Reading a series of minibinder variants against Cyclase

An exposed valine sits on a helix of the target, Cyclase, in a hydrophobic patch bordered by arginines and an acidic loop. The starting design was a 66-residue minibinder that laid two helices against this site. All structures and binding effects here came from computation, and none was checked at the bench.

Target sequence: MSKPHEPDNIEPPDTDLDLDTNADTDLGTEPIDAVGRLRVLIAGIPGARIVEGIVDAPFADVWAVMGDLEHGFGRFQPDMRHVRVLRRDGDRIEAHARSRYGMRARFDGVLRPGWCWLQSRFVIIGMAAVPEHGRTRVALTGGVRVPGRAAIVPVGATRELRRGLVRLGQAVEEG

Starting binder: SRQKFIEAAAELANRHPPPALEFLADLLDIYGRLNGWSGIDPDDAEAVARRLKNPEVARALRRLVQ

This is the structural model for those sequences.
């Protein structure tokens, strides 16, 4: 039973195997992948969660919502309703947020096109977006770290993060 | 876990052309601050450097945290 694995392979005998080689697997000029950066950080934080998805809109439209911490972020992450940017120095920012349950936190981190990482004493928030053929690949994260316990108590449950992706898509559509 | 972070950071840096150093410094700085450092934890930087395929990047990373 002979079955070529690669269309461009002038065939040998066989069987080697493999039908898994893809002619386009090496894209040596791909941009730095902000979603990949976020995955690396989350891999190091037990209990933190990450979700990814595609928003059917151009990067600029998607990031106009995601990167607007004061007016856009709450449209897809409603637990963080009152965000105020206190200081911005280049890509570094400091922000204050109040959750819908009255909890307050001061966040410190980075915000630049396609990338946001904010952390407070106990909470992390990360977002990434990468343009992808006229659409936008995004990732959302969250998590809680409790100092002194060694274990991480996860609060960024995957289901809530996925709801955030749905709300993000809706917010982008509404303009 | 820390080990998963170290392995993943090195793997991603090995797949990207320059400037991998700036990419690694950014990730290591964030990770160190999450774990109580004022920036990059030198032990994390060394652990990543040992896994890098490019010896010039590894050397530069080690110099950055001296």
């Amino acid at each position: 039973m002979s079955k070529p694995h690669e269309p461009d392979n002038i065939e040998p005998p066989d069987t080697d195997l493999d039908l898994d080689t893809n002619a386009d697997t090496d894209l040596g000029t791909e941009p730095i992948d902000a979603v990949g950066r976020l995955r690396v950080l989350i891999a190091g934080i037990p209990g933190a969660r990450i979700v990814e998805g595609i928003v059917d809109a151009p990067f600029a439209d998607v990031w106009a919502v995601m990167g607007d911490l004061e007016h856009g972020f709450g449209r897809f992450q409603p637990d963080m309703r009152h965000v105020r940017v206190l200081r911005r120095d280049g890509d570094r920012i400091e922000a204050h947020a109040r959750s819908r349950y009255g909890m307050r936190a001061r966040f410190d981190g980075v915000l630049r096109p396609g990338w946001c990482w904010l952390q407070s004493r106990f909470v992390i928030i990360g977002m990434a977006a990468v343009p992808e053929h006229g659409r936008t690949r995004v990732a959302l994260t969250g998590g809680v770290r409790v100092p002194g316990r060694a274990a991480i108590v996860p609060v960024g449950a995957t289901r809530e993060l996925r709801r955030g992706l749905v709300r993000l898509g809706q917010a982008v559509e509404e303009g | 876990s820390r080990q998963k972070f170290i392995e993943a950071a090195a793997e991603l840096a090995n797949r990207h052309p320059p400037p991998a150093l700036e990419f690694l410094a950014d990730l290591l700085d964030i990770y160190g601050r999450l774990n109580g450092w004022s920036g990059i934890d030198p032990d994390d930087a060394e652990a990543v450097a040992r896994r890098l395929k490019n010896p010039e990047v590894a050397r530069a990373l080690r110099r950055l945290v001296q």

Each round mutated the best design so far, which I call the reference.

Round 1 combined L27K and N35S in the binder's second helix. L27 rested against target R37, V40 and L41, while N35 only grazed target R145. Relative to the reference, the pair made a far poorer predicted binder. No reliable bound arrangement emerged. A lysine's charge would plausibly be unwelcome among hydrophobic residues and beside an arginine, but neither mutation was tested alone.

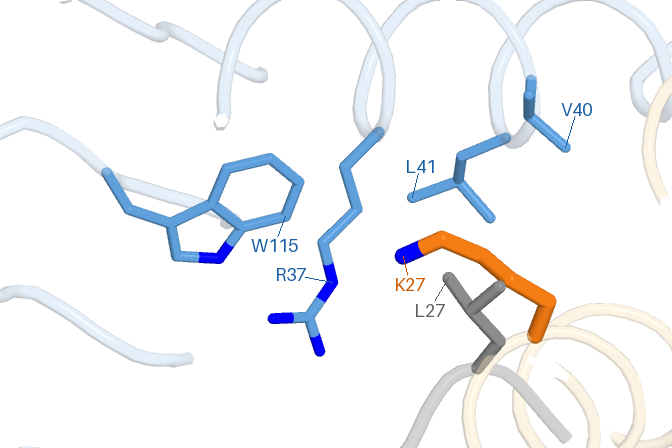
Binder L27K beside target R37, V40, L41 and W115, with the old side chain gray, the new one orange and target residues blue. Dashes in these pictures mark polar contacts in a single prediction; a bond that most other predictions lack is treated as absent in the text.

Round 2 tried D29Y, replacing a second-helix aspartate that formed a salt bridge with target R92. Predicted affinity was reduced. The model could not place the binder with confidence, so the loss of that charge pair is only a likely explanation.

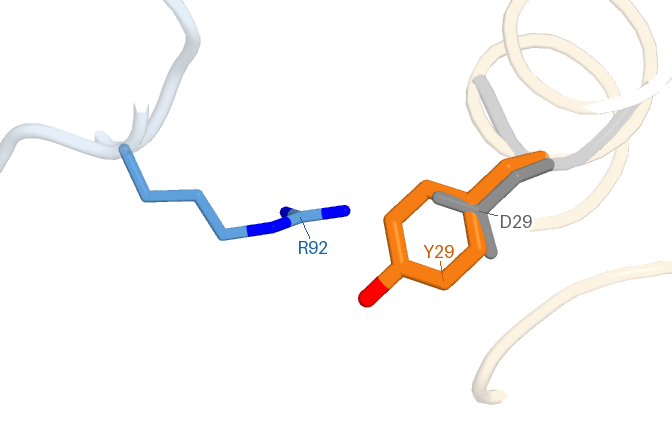
Binder D29Y with target R92.

Round 3 made D26E on the same helix, where the aspartate paired with target R112. Think of it as a large upgrade to predicted binding, and it became the reference. The glutamate kept the same salt bridge, so the contacts alone did not explain the gain. Its extra methylene may have let the charges meet with less strain.

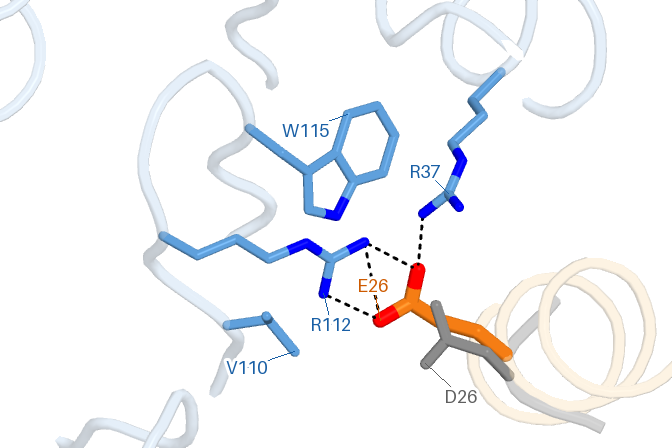
Binder D26E with target R37, V110, R112 and W115.

Round 4 introduced L34Q farther along the second helix. The leucine lay against target I45, W117, Q119 and R145, with a backbone hydrogen bond to R145. In the model, this mutation strongly disfavored binding. Glutamine retained the I45 and R145 interactions but lost W117 and Q119, suggesting that a polar amide filled this largely greasy spot poorly.

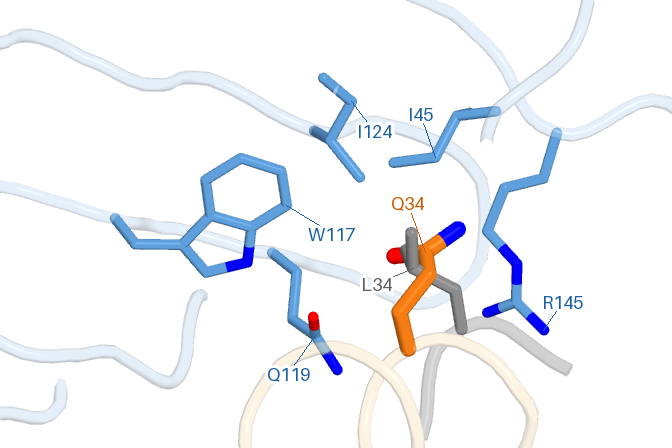
Binder L34Q with target I45, W117, Q119, I124 and R145.

Round 5 put H16K in the loop between the binder's first two helices, where histidine touched target I32. It sharply reduced predicted binding. Lysine only brushed target D26, G28 and T29. Binder R15 gained a hydrogen bond to the backbone of target E30, but binder L12 lost target V40. The flat ring probably supplied packing that a flexible lysine could not, even near an acidic loop.

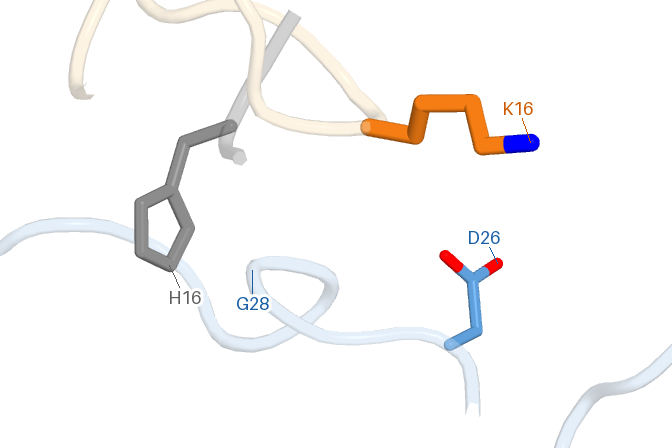
Binder H16K near target D26 and G28, with the old binder overlaid on the new pose.

Round 6 tested E26F, exchanging the glutamate paired with target R112 for an aromatic ring. This made a far poorer computed binder than the reference. There was no dependable pose to inspect, but phenylalanine cannot form a salt bridge, and the position appeared to need its negative charge.

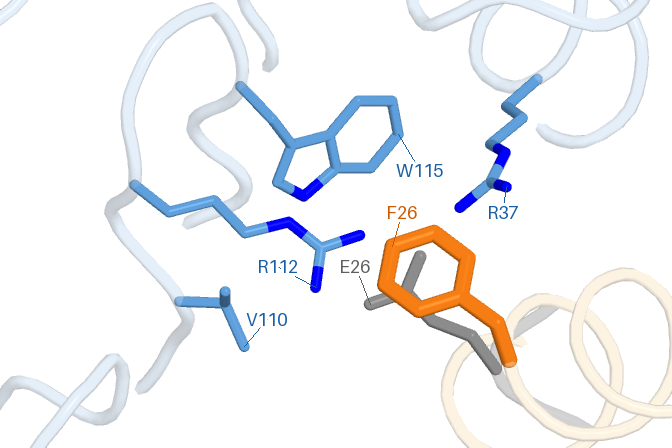
Binder E26F with target R37, V110, R112 and W115.

Round 7 paired H16Y with L34D, changing the histidine on target I32 and the leucine on target I45, W117, Q119 and R145. Predicted affinity was greatly reduced. The complex could not be modelled confidently. Burying an aspartate in the leucine's place seems costly, given the glutamine result, although the tyrosine may have contributed.

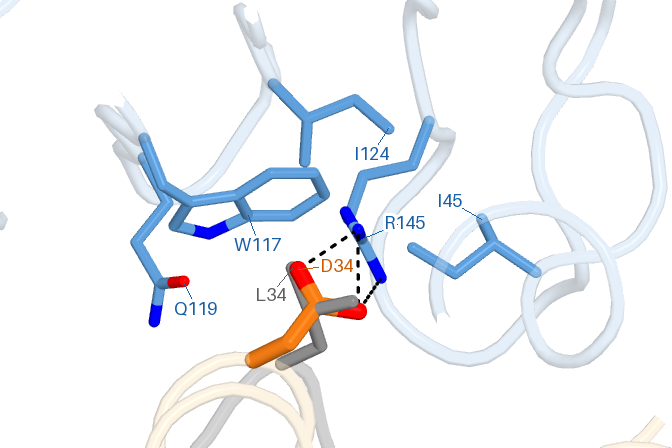
Binder L34D with target I45, W117, Q119, I124 and R145.

Round 8 made A9W in the first helix, where alanine had only glancing contact with target V40. This was a large downgrade to modelled binding. Tryptophan engaged V40 no better. Binder R33 gained a salt bridge with target D108, but binder S1 and K4 lost their contacts with target A43, and binder F5 lost V40. The bulky ring probably pushed the start of the helix out of place.

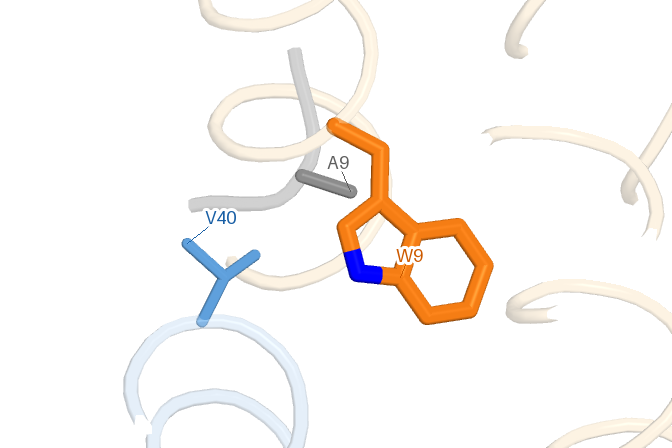
Binder A9W with target V40.

Round 9 combined E26D and L34V, shortening both the acid paired with target R112 and the leucine by target I45 and W117. Together they strongly disfavored binding in the prediction. The aspartate bridged target R37 and R112. Valine kept I45, W117 and the backbone hydrogen bond, but no longer packed against target Q119 or R145. Binder L27 picked up target R37, and binder R33 made a backbone hydrogen bond to Q119. Undoing round 3 likely hurt despite these additions, and the valine's share remained unknown.

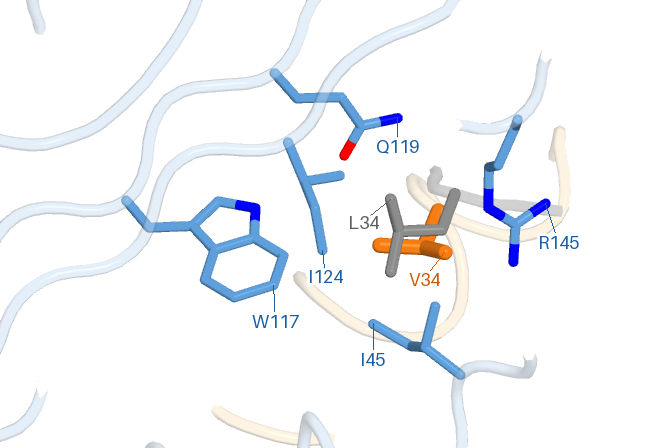
Binder L34V with target I45, W117, Q119, I124 and R145.

Round 10 brought K4L and A8F to the first helix, where K4 touched target A43 and A8 touched target V40. The pair reduced predicted binding. Leucine scarcely reached A43, while phenylalanine covered both V40 and A43. Binder H16 gained a hydrogen bond to the backbone of target E30, and binder L27 gained contact with target R37. These contacts offered no clear reason for the decline.

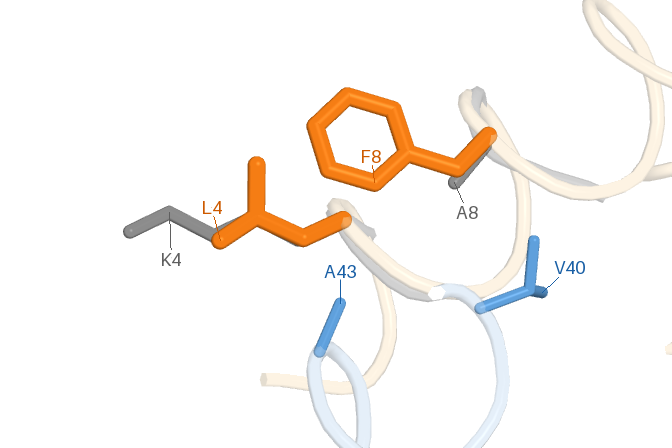
Binder A8F and K4L near target V40 and A43, with the old binder overlaid on the new pose.

Round 11 joined E11D with L27S. E11, in the first helix, had no stable target contact, and binder L27 lay against target V40 and L41. The result was a far better predicted binder than the reference, and both mutations were carried forward. D11 still had no steady partner and serine only skimmed L41, but binder E22 gained a salt bridge with target R37 and binder F23 reached V40. A smaller residue at position 27 may have let its neighbors settle closer, though the two mutations were never separated.

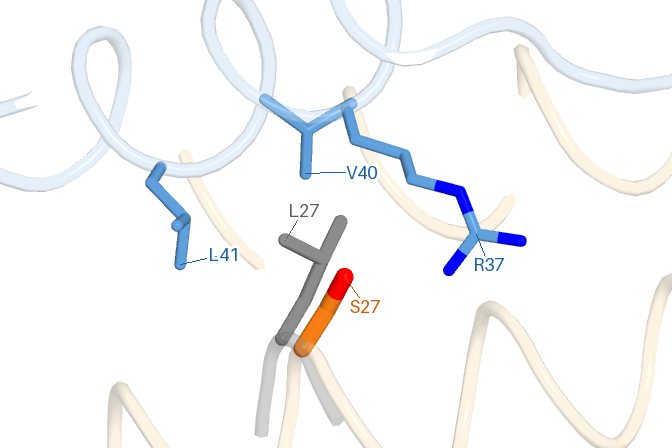
Binder L27S with target R37, V40 and L41.

Round 12 tried P18G near the start of the second helix, where proline made no lasting target contact. Predicted affinity improved, and this became the reference. Glycine formed a backbone-to-backbone hydrogen bond with target G28. Binder R15 made a similar bond with target L27, and binder P17 settled against target D26 and G28. Unlike proline, glycine has a backbone NH and bends freely, and either property could have helped it pair with the target's loop.

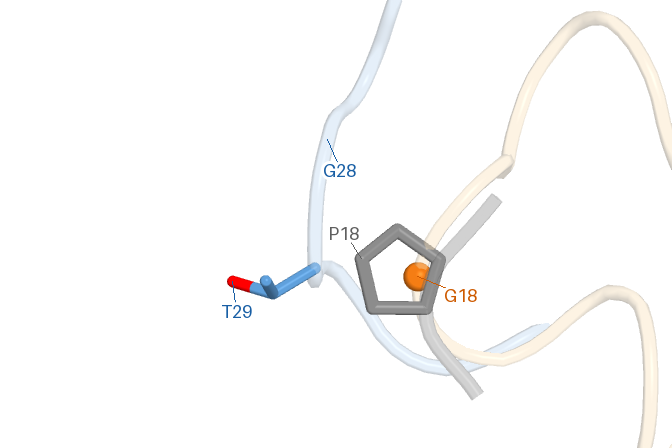
Binder P18G with target G28 and T29.

Round 13 made A9Y, at the alanine lying just within reach of target V40. Count this as a downgrade to predicted binding. Tyrosine packed against target V40 and L41 and hydrogen bonded to the L41 backbone, while binder F5 gained target G44 and binder L34 gained target I124. As with tryptophan, however, binder S1 and K4 lost target A43, and F5 lost V40. Disturbing that end of the helix apparently cost more than the ring returned.

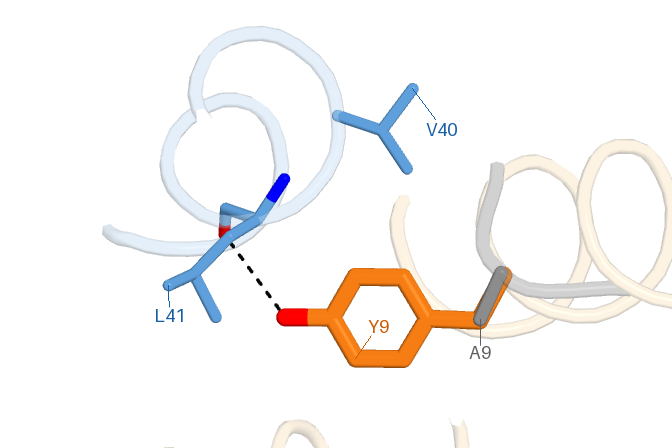
Binder A9Y with target V40 and L41.

Round 14 tested F23W in the second helix, where phenylalanine spanned target I32, R37 and V40. The mutation strongly disfavored computed binding. Tryptophan touched the same residues, but binder L12, R15 and P17 lost their respective contacts with target G36, L27 and D26. The larger ring may have wedged the neighboring surfaces apart.

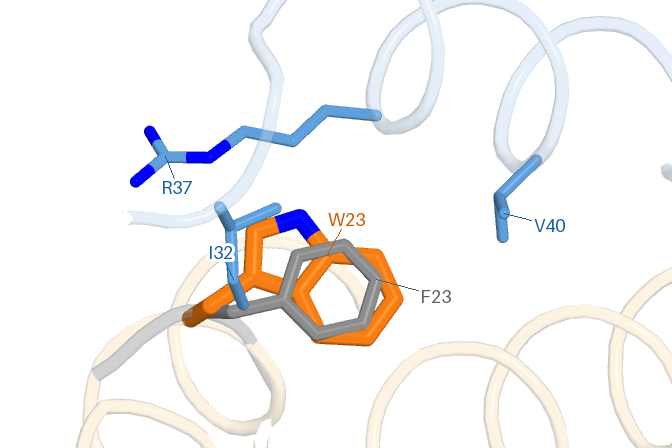
Binder F23W with target I32, R37 and V40.

Round 15 tried F23Y, adding a hydroxyl to the same ring on target I32, R37 and V40. It reduced predicted binding. Tyrosine held I32 and R37 but lost V40, and binder K4, L12 and P17 came away from target A43, G36 and D26, respectively. The site seemed to have little room even for a small polar addition.

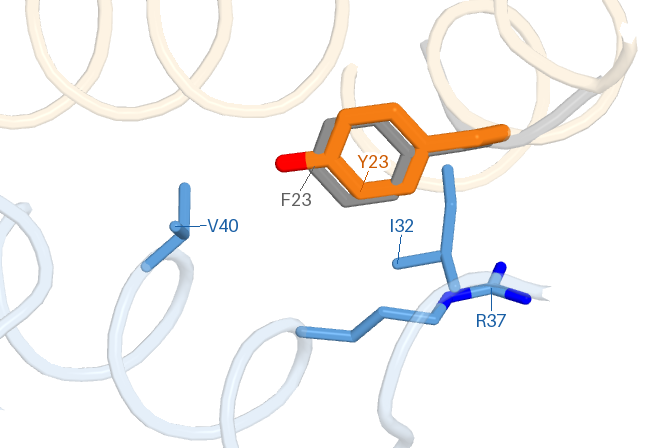
Binder F23Y with target I32, R37 and V40.

Round 16 made F23I, putting a branched aliphatic side chain in place of the ring on target I32, R37 and V40. It gave a far poorer predicted binder than the reference. Isoleucine only grazed R37, and the binder shifted. Binder L12 traded target I32 for R37, while binder R15 and H16 lost target L27. Hydrophobicity alone was apparently insufficient, and the substitutions here together suggested a close fit to phenylalanine's size and shape.

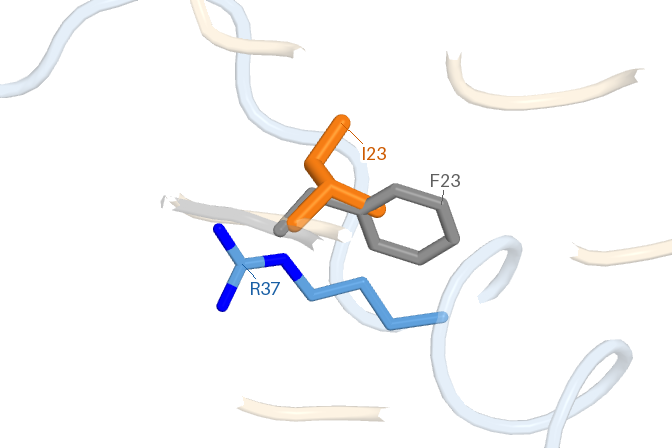
Binder F23I near target R37, with the old binder overlaid on the new pose.

The best design overall was the one from round 12, carrying E11D, P18G, D26E and L27S. Its predicted binding ranked far above that of the starting design, and its interface was modelled with confidence.

Final binder: SRQKFIEAAADLANRHPGPALEFLAESLDIYGRLNGWSGIDPDDAEAVARRLKNPEVARALRRLVQ

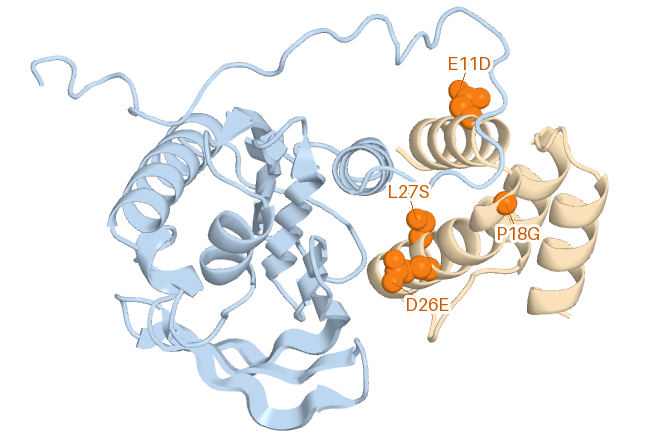
The whole final complex, with the target pale blue, the binder pale orange and side chains that differ from the start as orange spheres.

Taken together, the predictions favored a closely fitted hydrophobic center. Binder F5, A8 and L12 covered target V40, and binder I30 lay on target L41 and W117. Position 23 did best as phenylalanine, across target I32, R37 and V40, and position 34 as leucine, against target I45, Q119 and R145. Beside this center they favored acids facing the target's arginines, above all glutamate at binder position 26, which ended up bridging R37 and R112. Aspartate also beat tyrosine at position 29, although its salt bridge was absent from the final model. Along the target's acidic loop, they favored histidine at binder position 16 for packing and glycine at 18 for backbone pairing.

The predictions also favored small side chains where space seemed tight: alanine at binder position 9, and serine at 27, tested only alongside E11D. They argued against large aromatics at position 9, the K4L and A8F pair, lysine at 16, polar residues at 34, and shortening or removing the acid at 26. Added contacts were a poor guide by themselves, since several variants gained some and were still predicted to bind less well.